A phenylalanine, lying among leucines on a helical face, is the most distinctive residue of this site. The target is a tetratricopeptide repeat-containing protein from Actinomycetes, possibly a single domain of it, and the binder is a 67-residue minibinder with three helices. All structures and outcomes here come from computer prediction, and none has been tested at the bench.

Target sequence: MSEHHSDWCLRCGHNHRHGPTGDLSGAIPLFEQTLSDTVRVLSEDHPDTLTARNNLACAYQSAGDLNQAIPLFEQTLSDTVQVLGKVHPLTKAVRCAHVAACAQRAVDGPKMM

Starting binder: MSEEERVRFRLEVLKFILELAARRASKDEEGAEEAFEEEEAKLLAKVDKDDEEMKEFVKEALEAVAQ

The predicted pose of the binder on its target:
Amino acid sequence: MSEHHSDWCLRCGHNHRHGPTGDLSGAIPLFEQTLSDTVRVLSEDHPDTLTARNNLACAYQSAGDLNQAIPLFEQTLSDTVQVLGKVHPLTKAVRCAHVAACAQRAVDGPKMM
Amino acid sequence: MSEEERVRFRLEVLKFILELAARRASKDEEGAEEAFEEEEAKLLAKVDKDDEEMKEFVKEALEAVAQ
Repeated sequence: MSEHHSDWCLRCGHNHRHGPTGDLSGAIPLFEQTLSDTVRVLSEDHPDTLTARNNLACAYQSAGDLNQAIPLFEQTLSDTVQVLGKVHPLTKAVRCAHVAACAQRAVDGPKMM
Repeated sequence: MSEEERVRFRLEVLKFILELAARRASKDEEGAEEAFEEEEAKLLAKVDKDDEEMKEFVKEALEAVAQ
């Protein structure tokens, strides 16, 4: 599932790549700006700020930039455990997304896990 | 809208475009497109008419996903 084809073209209903990277590369600045504003408005340890970090990491993953996605997931997971606890729904969501990103990296290059 | 409400709404918009991108990465379903159009309209309806900055954010996010 994680290695699926490709990008939609201009909302015409057909997938193909628009650029050299995945679908959300053009949107990354919006995710970065939103994270920055969320930190300013709600502080670094607010649950919504941690959500914003998870969203940015997911955007990197969707764009195929696993080199940026995976470290951000790791840092965010550590922070959600520390701030919210291991059982908090956001902590669980970040952990799940991190596992998926690592699985995607394994599929892209090396043999199966 | 308060500053807190503004950032939360921006997060809601970005979660929506993440879902759109995920749908593009998998096999497309016709019914999913109509559901997204309806959700898009609900998001836009929450933006005050005189809030040009938020209107610009939503338009830019939707255009980025449309590429």

The binder initially makes most of its contacts through helix 1. Its L14, I17 and L18 gather around that phenylalanine, target F31, while E3, R8 and R10 form salt bridges with target R40, D48 and D37, respectively. From helix 3, binder F57 and E60 rest against target L30. Each design adds substitutions to the best design so far and is compared with it; all substitutions are in the binder.

With V7->Q and A61->N, predicted binding is sharply reduced. In helix 1, V7 fits among target D37, T38, V41 and L42, while A61 in helix 3 grazes target L30. The variant has no reliable pose, so its contacts are unknown. Polar amides may suit these partly greasy spots poorly, though either could be responsible.

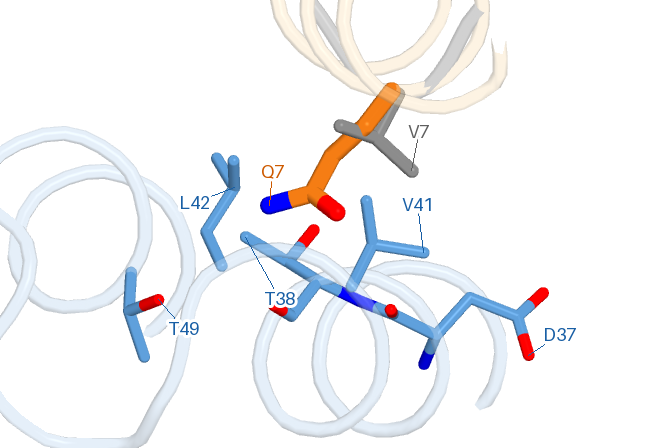
V7->Q near target T38, V41 and L42, with the variant overlaid on the earlier pose, the old side chain gray, the new one orange and target residues blue. In every panel, a dashed line is a polar contact in that particular model; some don't hold up in repeat predictions, and the text doesn't count them.

The combination R10->N, F57->I and A66->W gives a much poorer predicted binder. Arginine supplies a hydrogen bond to target T34 as well as the bridge to D37, whereas the short, neutral asparagine only brushes T34. I57 loses target L30, W66 finds no lasting partner, and the pose shifts.

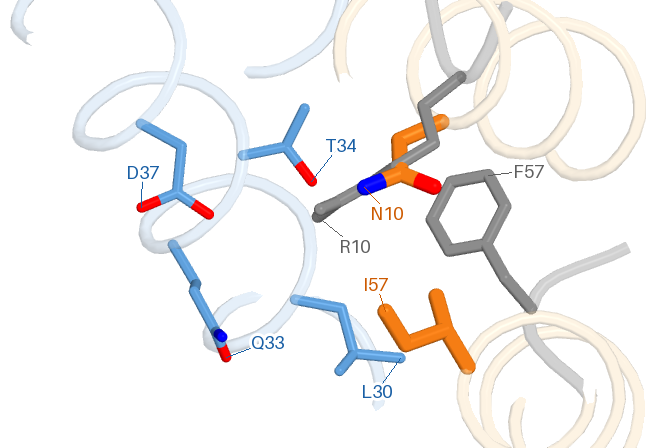
R10->N and F57->I beside target L30, T34 and D37.

With K15->T and E33->R, predicted affinity rises. In helix 1, the long lysine only skims target N55, but threonine forms a hydrogen bond with it. Position 33, in helix 2, has no steady contact before or after, so the new bond is the likelier cause. Both substitutions are carried forward.

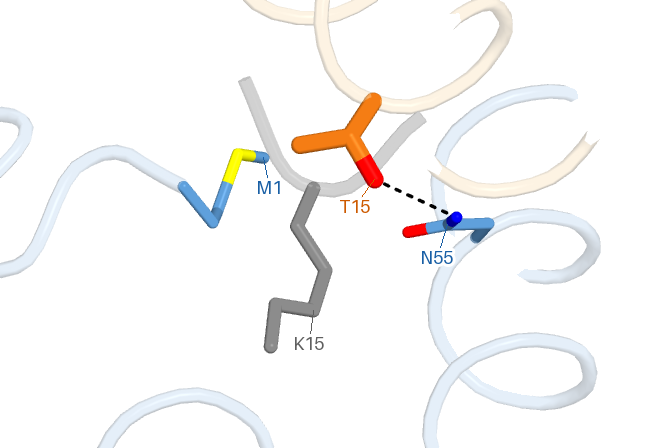
K15->T with target N55 and M1.

Together, E4->M, F57->R and E60->K are predicted to destabilize the complex greatly. M4 keeps the glutamate's contact with target L42, but both new positive side chains in helix 3 leave target L30, plausibly because a leucine offers their charges nothing. The pose moves, and binder R10 no longer packs against target T34 and D37.

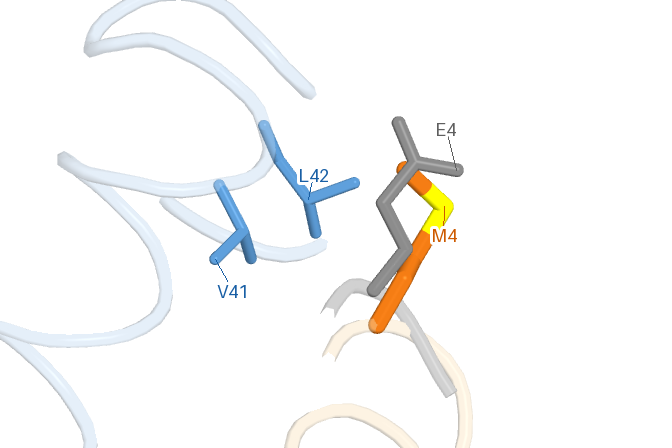
E4->M beside target V41 and L42.

Predicted affinity falls steeply with V7->L, R24->H and S26->H. L7 still meets target D37, T38 and V41 but loses L42, suggesting that shape matters here as well as hydrophobicity. The histidines, late in helix 1, add only glancing contacts with target T21 and N15, and may share the blame.

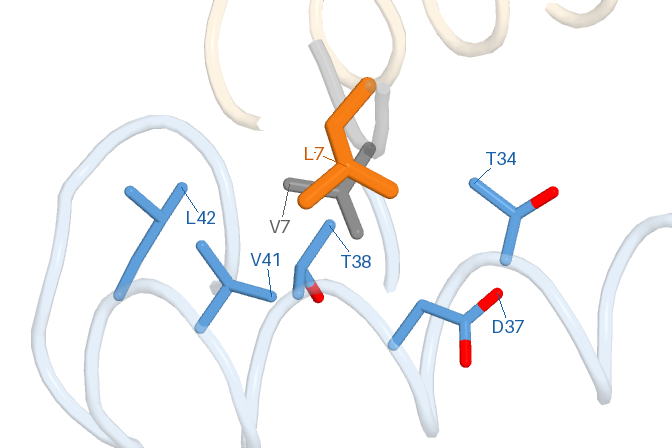
V7->L among target D37, T38, V41 and L42.

E4->P and A22->M leave predicted binding essentially unchanged. Proline, often tolerated in the first turn of a helix, touches target V41 as well as L42. At position 22, methionine exchanges the alanine's contact with target W8 for one with H14. Neither substitution is kept.

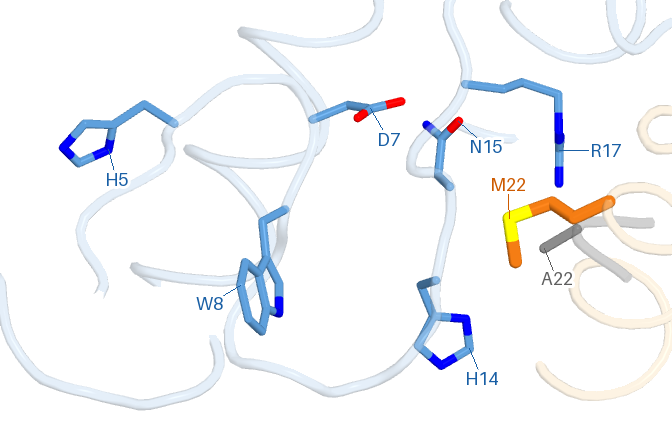
A22->M near target W8 and H14.

With R24->L, S26->R and E29->P, predicted binding is improved. Where the arginine has no steady partner, binder L24 lies against target P20 and G22, a loop surface that suits a nonpolar side chain. The pose adjusts, and binder A21 also reaches G22. R26 stays clear of the target and P29 barely meets target W8, so the leucine probably contributes most. This becomes the best design so far.

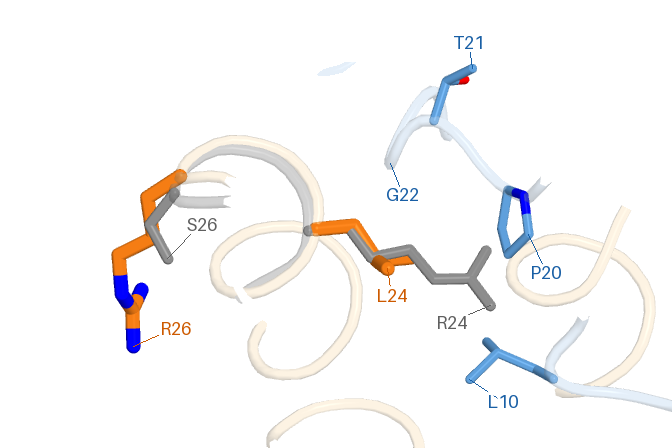
R24->L and S26->R with target P20, T21 and G22, the old binder overlaid on the new pose.

E4->V and L14->M make a poorer predicted binder. M14 retains the leucine's neighbors, target L30, F31 and T34, while V4 keeps target L42 but not V41. Elsewhere, binder R10 loses its hydrogen bond to target T34 and binder V7 loses L42. Flexible methionine may seat the helix less precisely, though the valine could also matter.

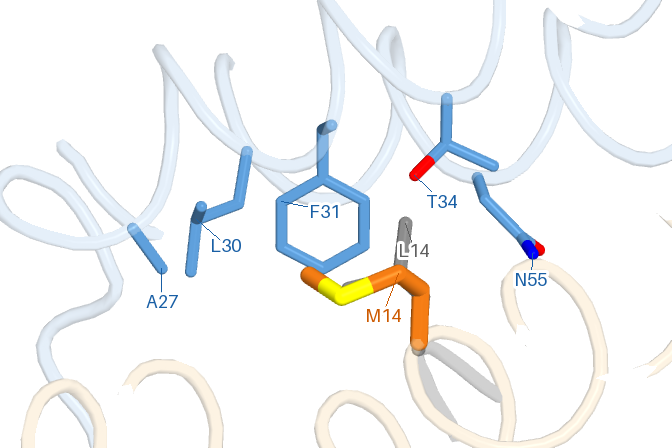
L14->M among target L30, F31 and T34.

The pair R23->M and P29->E is predicted to stabilize the complex. Position 23, in helix 1, has no steady target contact either way. Restoring glutamate at the start of helix 2 removes a faint contact with target W8, and binder E60 loosens from target L30. These contacts do not explain the gain. Both substitutions are retained.

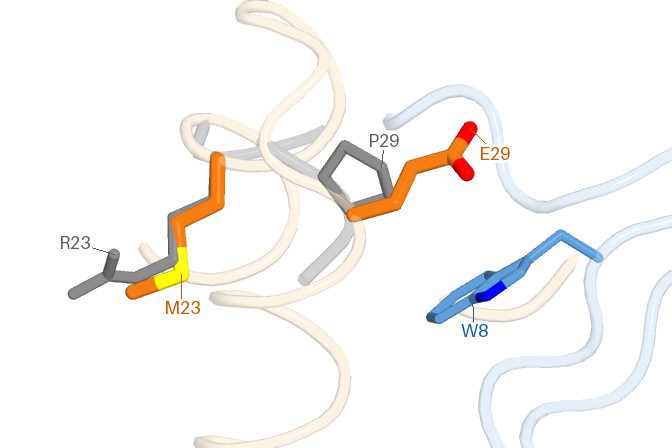
P29->E and R23->M, shown with target W8.

With E4->F, E40->F and E63->K, predicted binding is reduced. E63, in helix 3, forms a salt bridge with target R11; lysine brings a like charge and loses the contact, a plausible cause. F4 still touches target L42, and position 40 in helix 2 remains off the interface. The pose shifts, taking binder L24 off target P20.

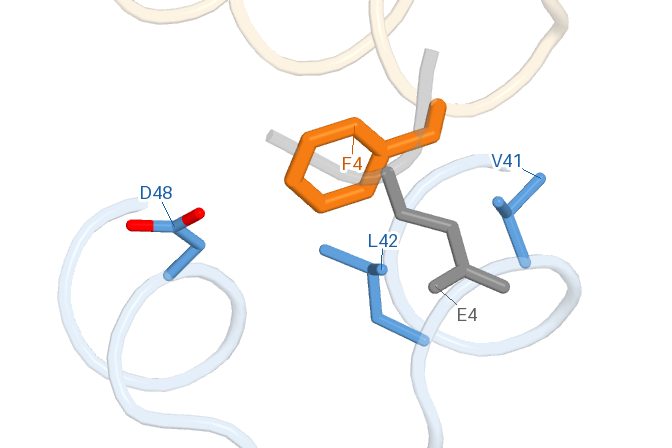
E4->F near target V41, L42 and D48.

R8->G and F57->V produce a large fall in predicted affinity. Glycine gives up the salt bridge to target D48 and may also weaken helix 1. The small valine no longer contacts target L30 as phenylalanine does. Either loss could account for the result.

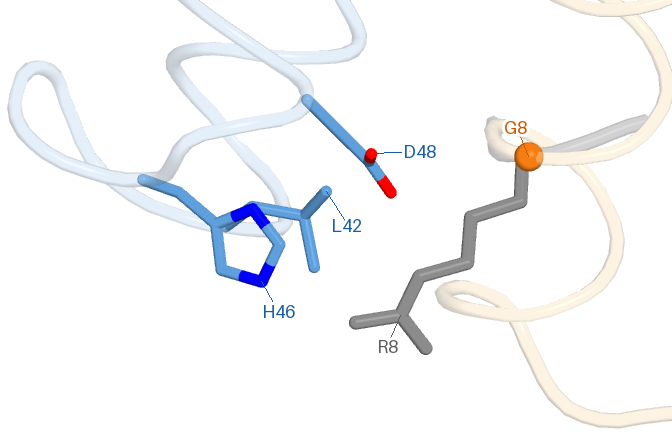
R8->G with target L42, H46 and D48.

A61->L and L62->I yield a far poorer predicted binder. Both add contacts from helix 3: L61 presses on target L30, which alanine only grazes, and I62 reaches target L10. Meanwhile, binder L14 loses target L30 and binder L18 loses target L24. The extra bulk at 61 may push helix 1 away from its partners.

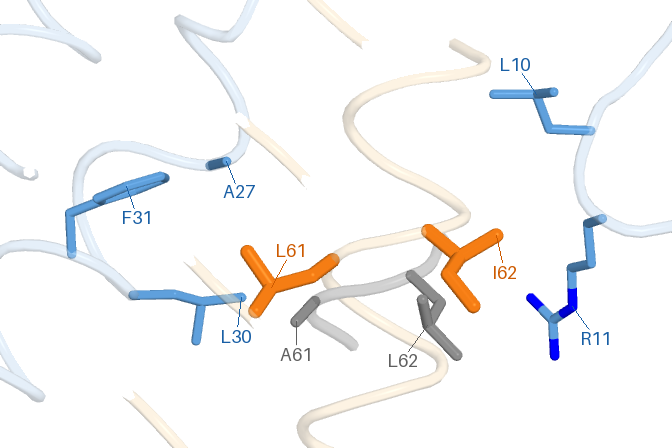
A61->L and L62->I with target L10, L30 and F31.

With F57->L and A66->V, predicted binding is greatly reduced. Leucine still meets target L30, and V66, at the end of helix 3, adds target R11 and P20 to the alanine's contact with L10. The contacts offer no clear explanation, and a wider footprint evidently need not help.

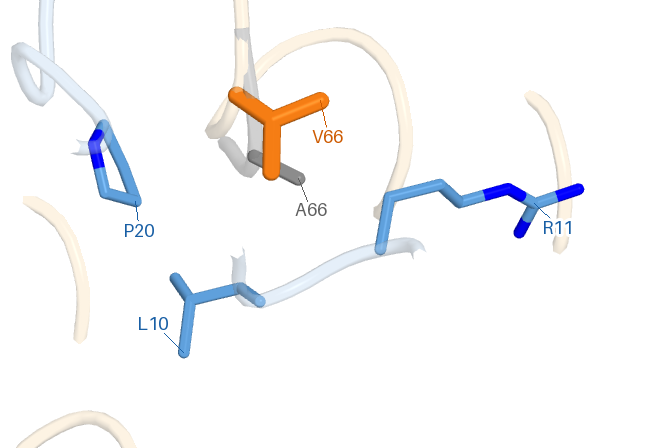
A66->V beside target L10, R11 and P20.

Predicted affinity is about unchanged by R33->L, A41->E and K46->R, all in helix 2. R33 by now lies against target W8, and leucine drops that contact, while positions 41 and 46 stay off the interface. Binder L24 also loses target P20, and binder E60 regains target L30. The W8 contact seems dispensable, and the substitutions are not adopted.

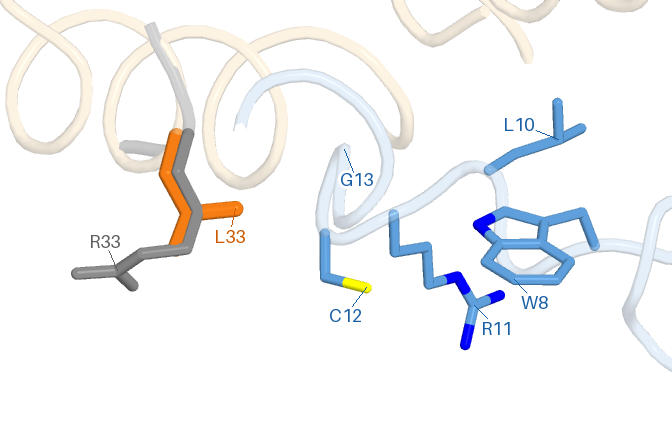
R33->L near target W8, L10 and R11.

With L24->F and R33->Y, predicted binding is again largely unchanged. F24 keeps target P20 but not G22, and Y33 leaves target W8 to brush P20. Binder R8 gains a hydrogen bond to target H46, while binder E63 loses its bridge to target R11. These shifts may offset each other. The best design so far stands.

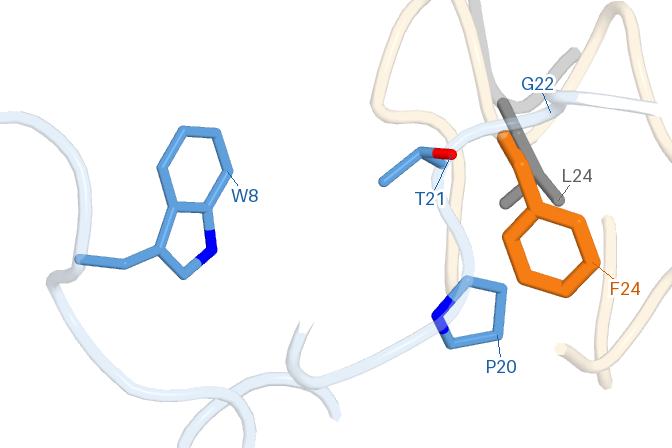
L24->F with target W8, P20 and G22.

I17->Y, L18->A and F57->Y are predicted to destabilize the complex severely. Y17 loses the isoleucine's contact with target F31. L18 spans target L24, F31, N55 and C58, but alanine reaches only L24. Y57 just skims target L30 and T34, and the pose shifts. Uncovering the hydrophobic center of the site is a likely cause.

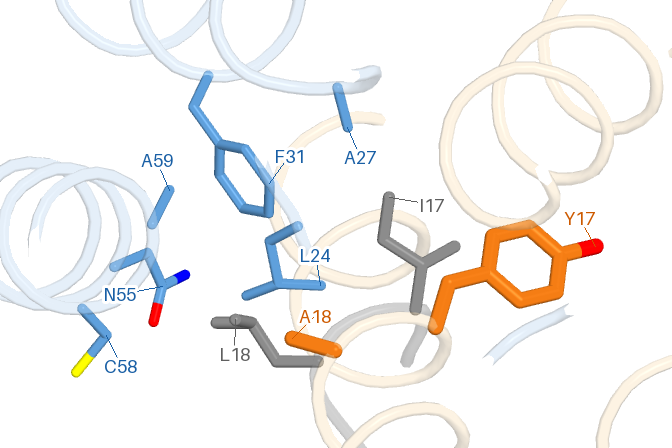
L18->A and I17->Y with target L24, F31, N55 and C58.

With F57->Y and E60->A, predicted affinity falls. Tyrosine trades packing against target L30 for a hydrogen bond to target T34, and alanine gives up the glutamate's light touch on L30. The new bond apparently cannot make up for the lost nonpolar contact.

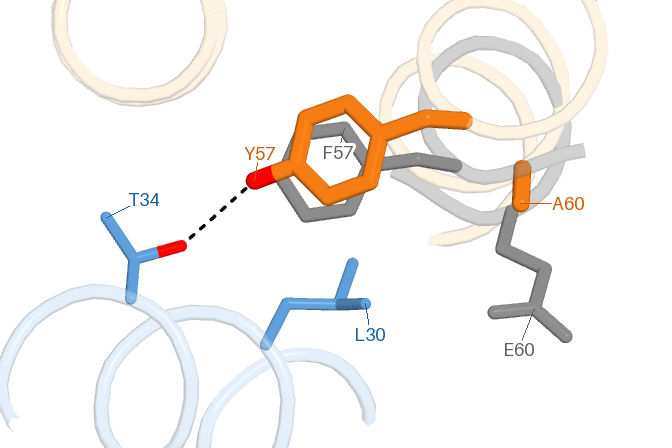
F57->Y and E60->A beside target L30 and T34.

L18->Y and L24->K give a markedly poorer predicted binder. Y18 keeps target L24 and C58 and reaches T21, but loses F31 and N55, perhaps because its ring is too large for the space. Charged K24 leaves target P20 and G22. The pose changes, and binder R10 loses its hydrogen bond to target T34.

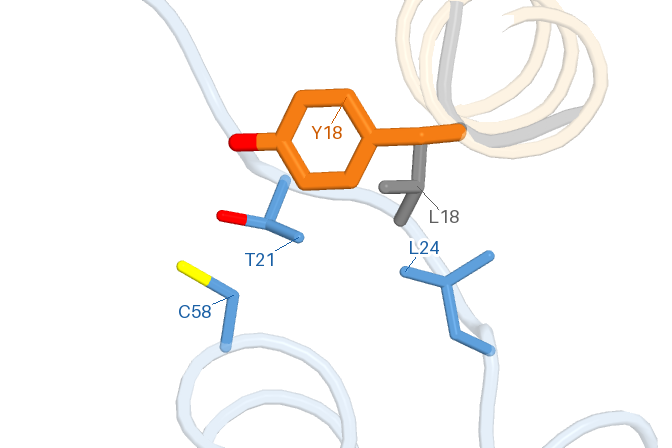
L18->Y with target T21, L24 and C58, the old binder overlaid on the new pose.

The best design overall is the one obtained with R23->M and P29->E. It differs from the start by K15->T, R23->M, R24->L, S26->R and E33->R. It is a far better predicted binder than the starting design, and its interface is modelled with confidence.

Final binder: MSEEERVRFRLEVLTFILELAAMLARKDEEGAREAFEEEEAKLLAKVDKDDEEMKEFVKEALEAVAQ

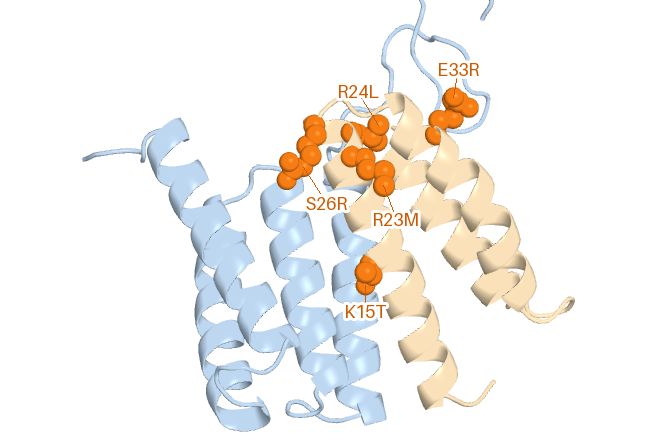
The whole final complex, with the target pale blue, the binder pale orange and side chains that differ from the start as orange spheres.

Since substitutions always come in groups, preferences at single positions are inferences. The predictions favor a hydrophobic center, with binder L14, I17 and L18 around target F31, binder L11 against target T34 and A52, and a compact valine at position 7 beside target V41 and L42. Helix 3 is best served by phenylalanine at 57 against target L30, as every design that replaces it does worse. A nonpolar residue at binder position 24, leucine or possibly phenylalanine, suits the loop around target P20.

Around this center, the predictions favor threonine at binder position 15 for a hydrogen bond to target N55, and arginines at 8 and 10 facing target D48 and D37. Glutamates at binder 3 and 63 complement target R40 and R11, although the latter bridge can be lost without a net cost. They disfavor shortening those arginines, placing positive charge at binder 24, 57 or 63, making 18 much smaller or larger, and enlarging the alanines at 61 and 66, even where this adds contacts.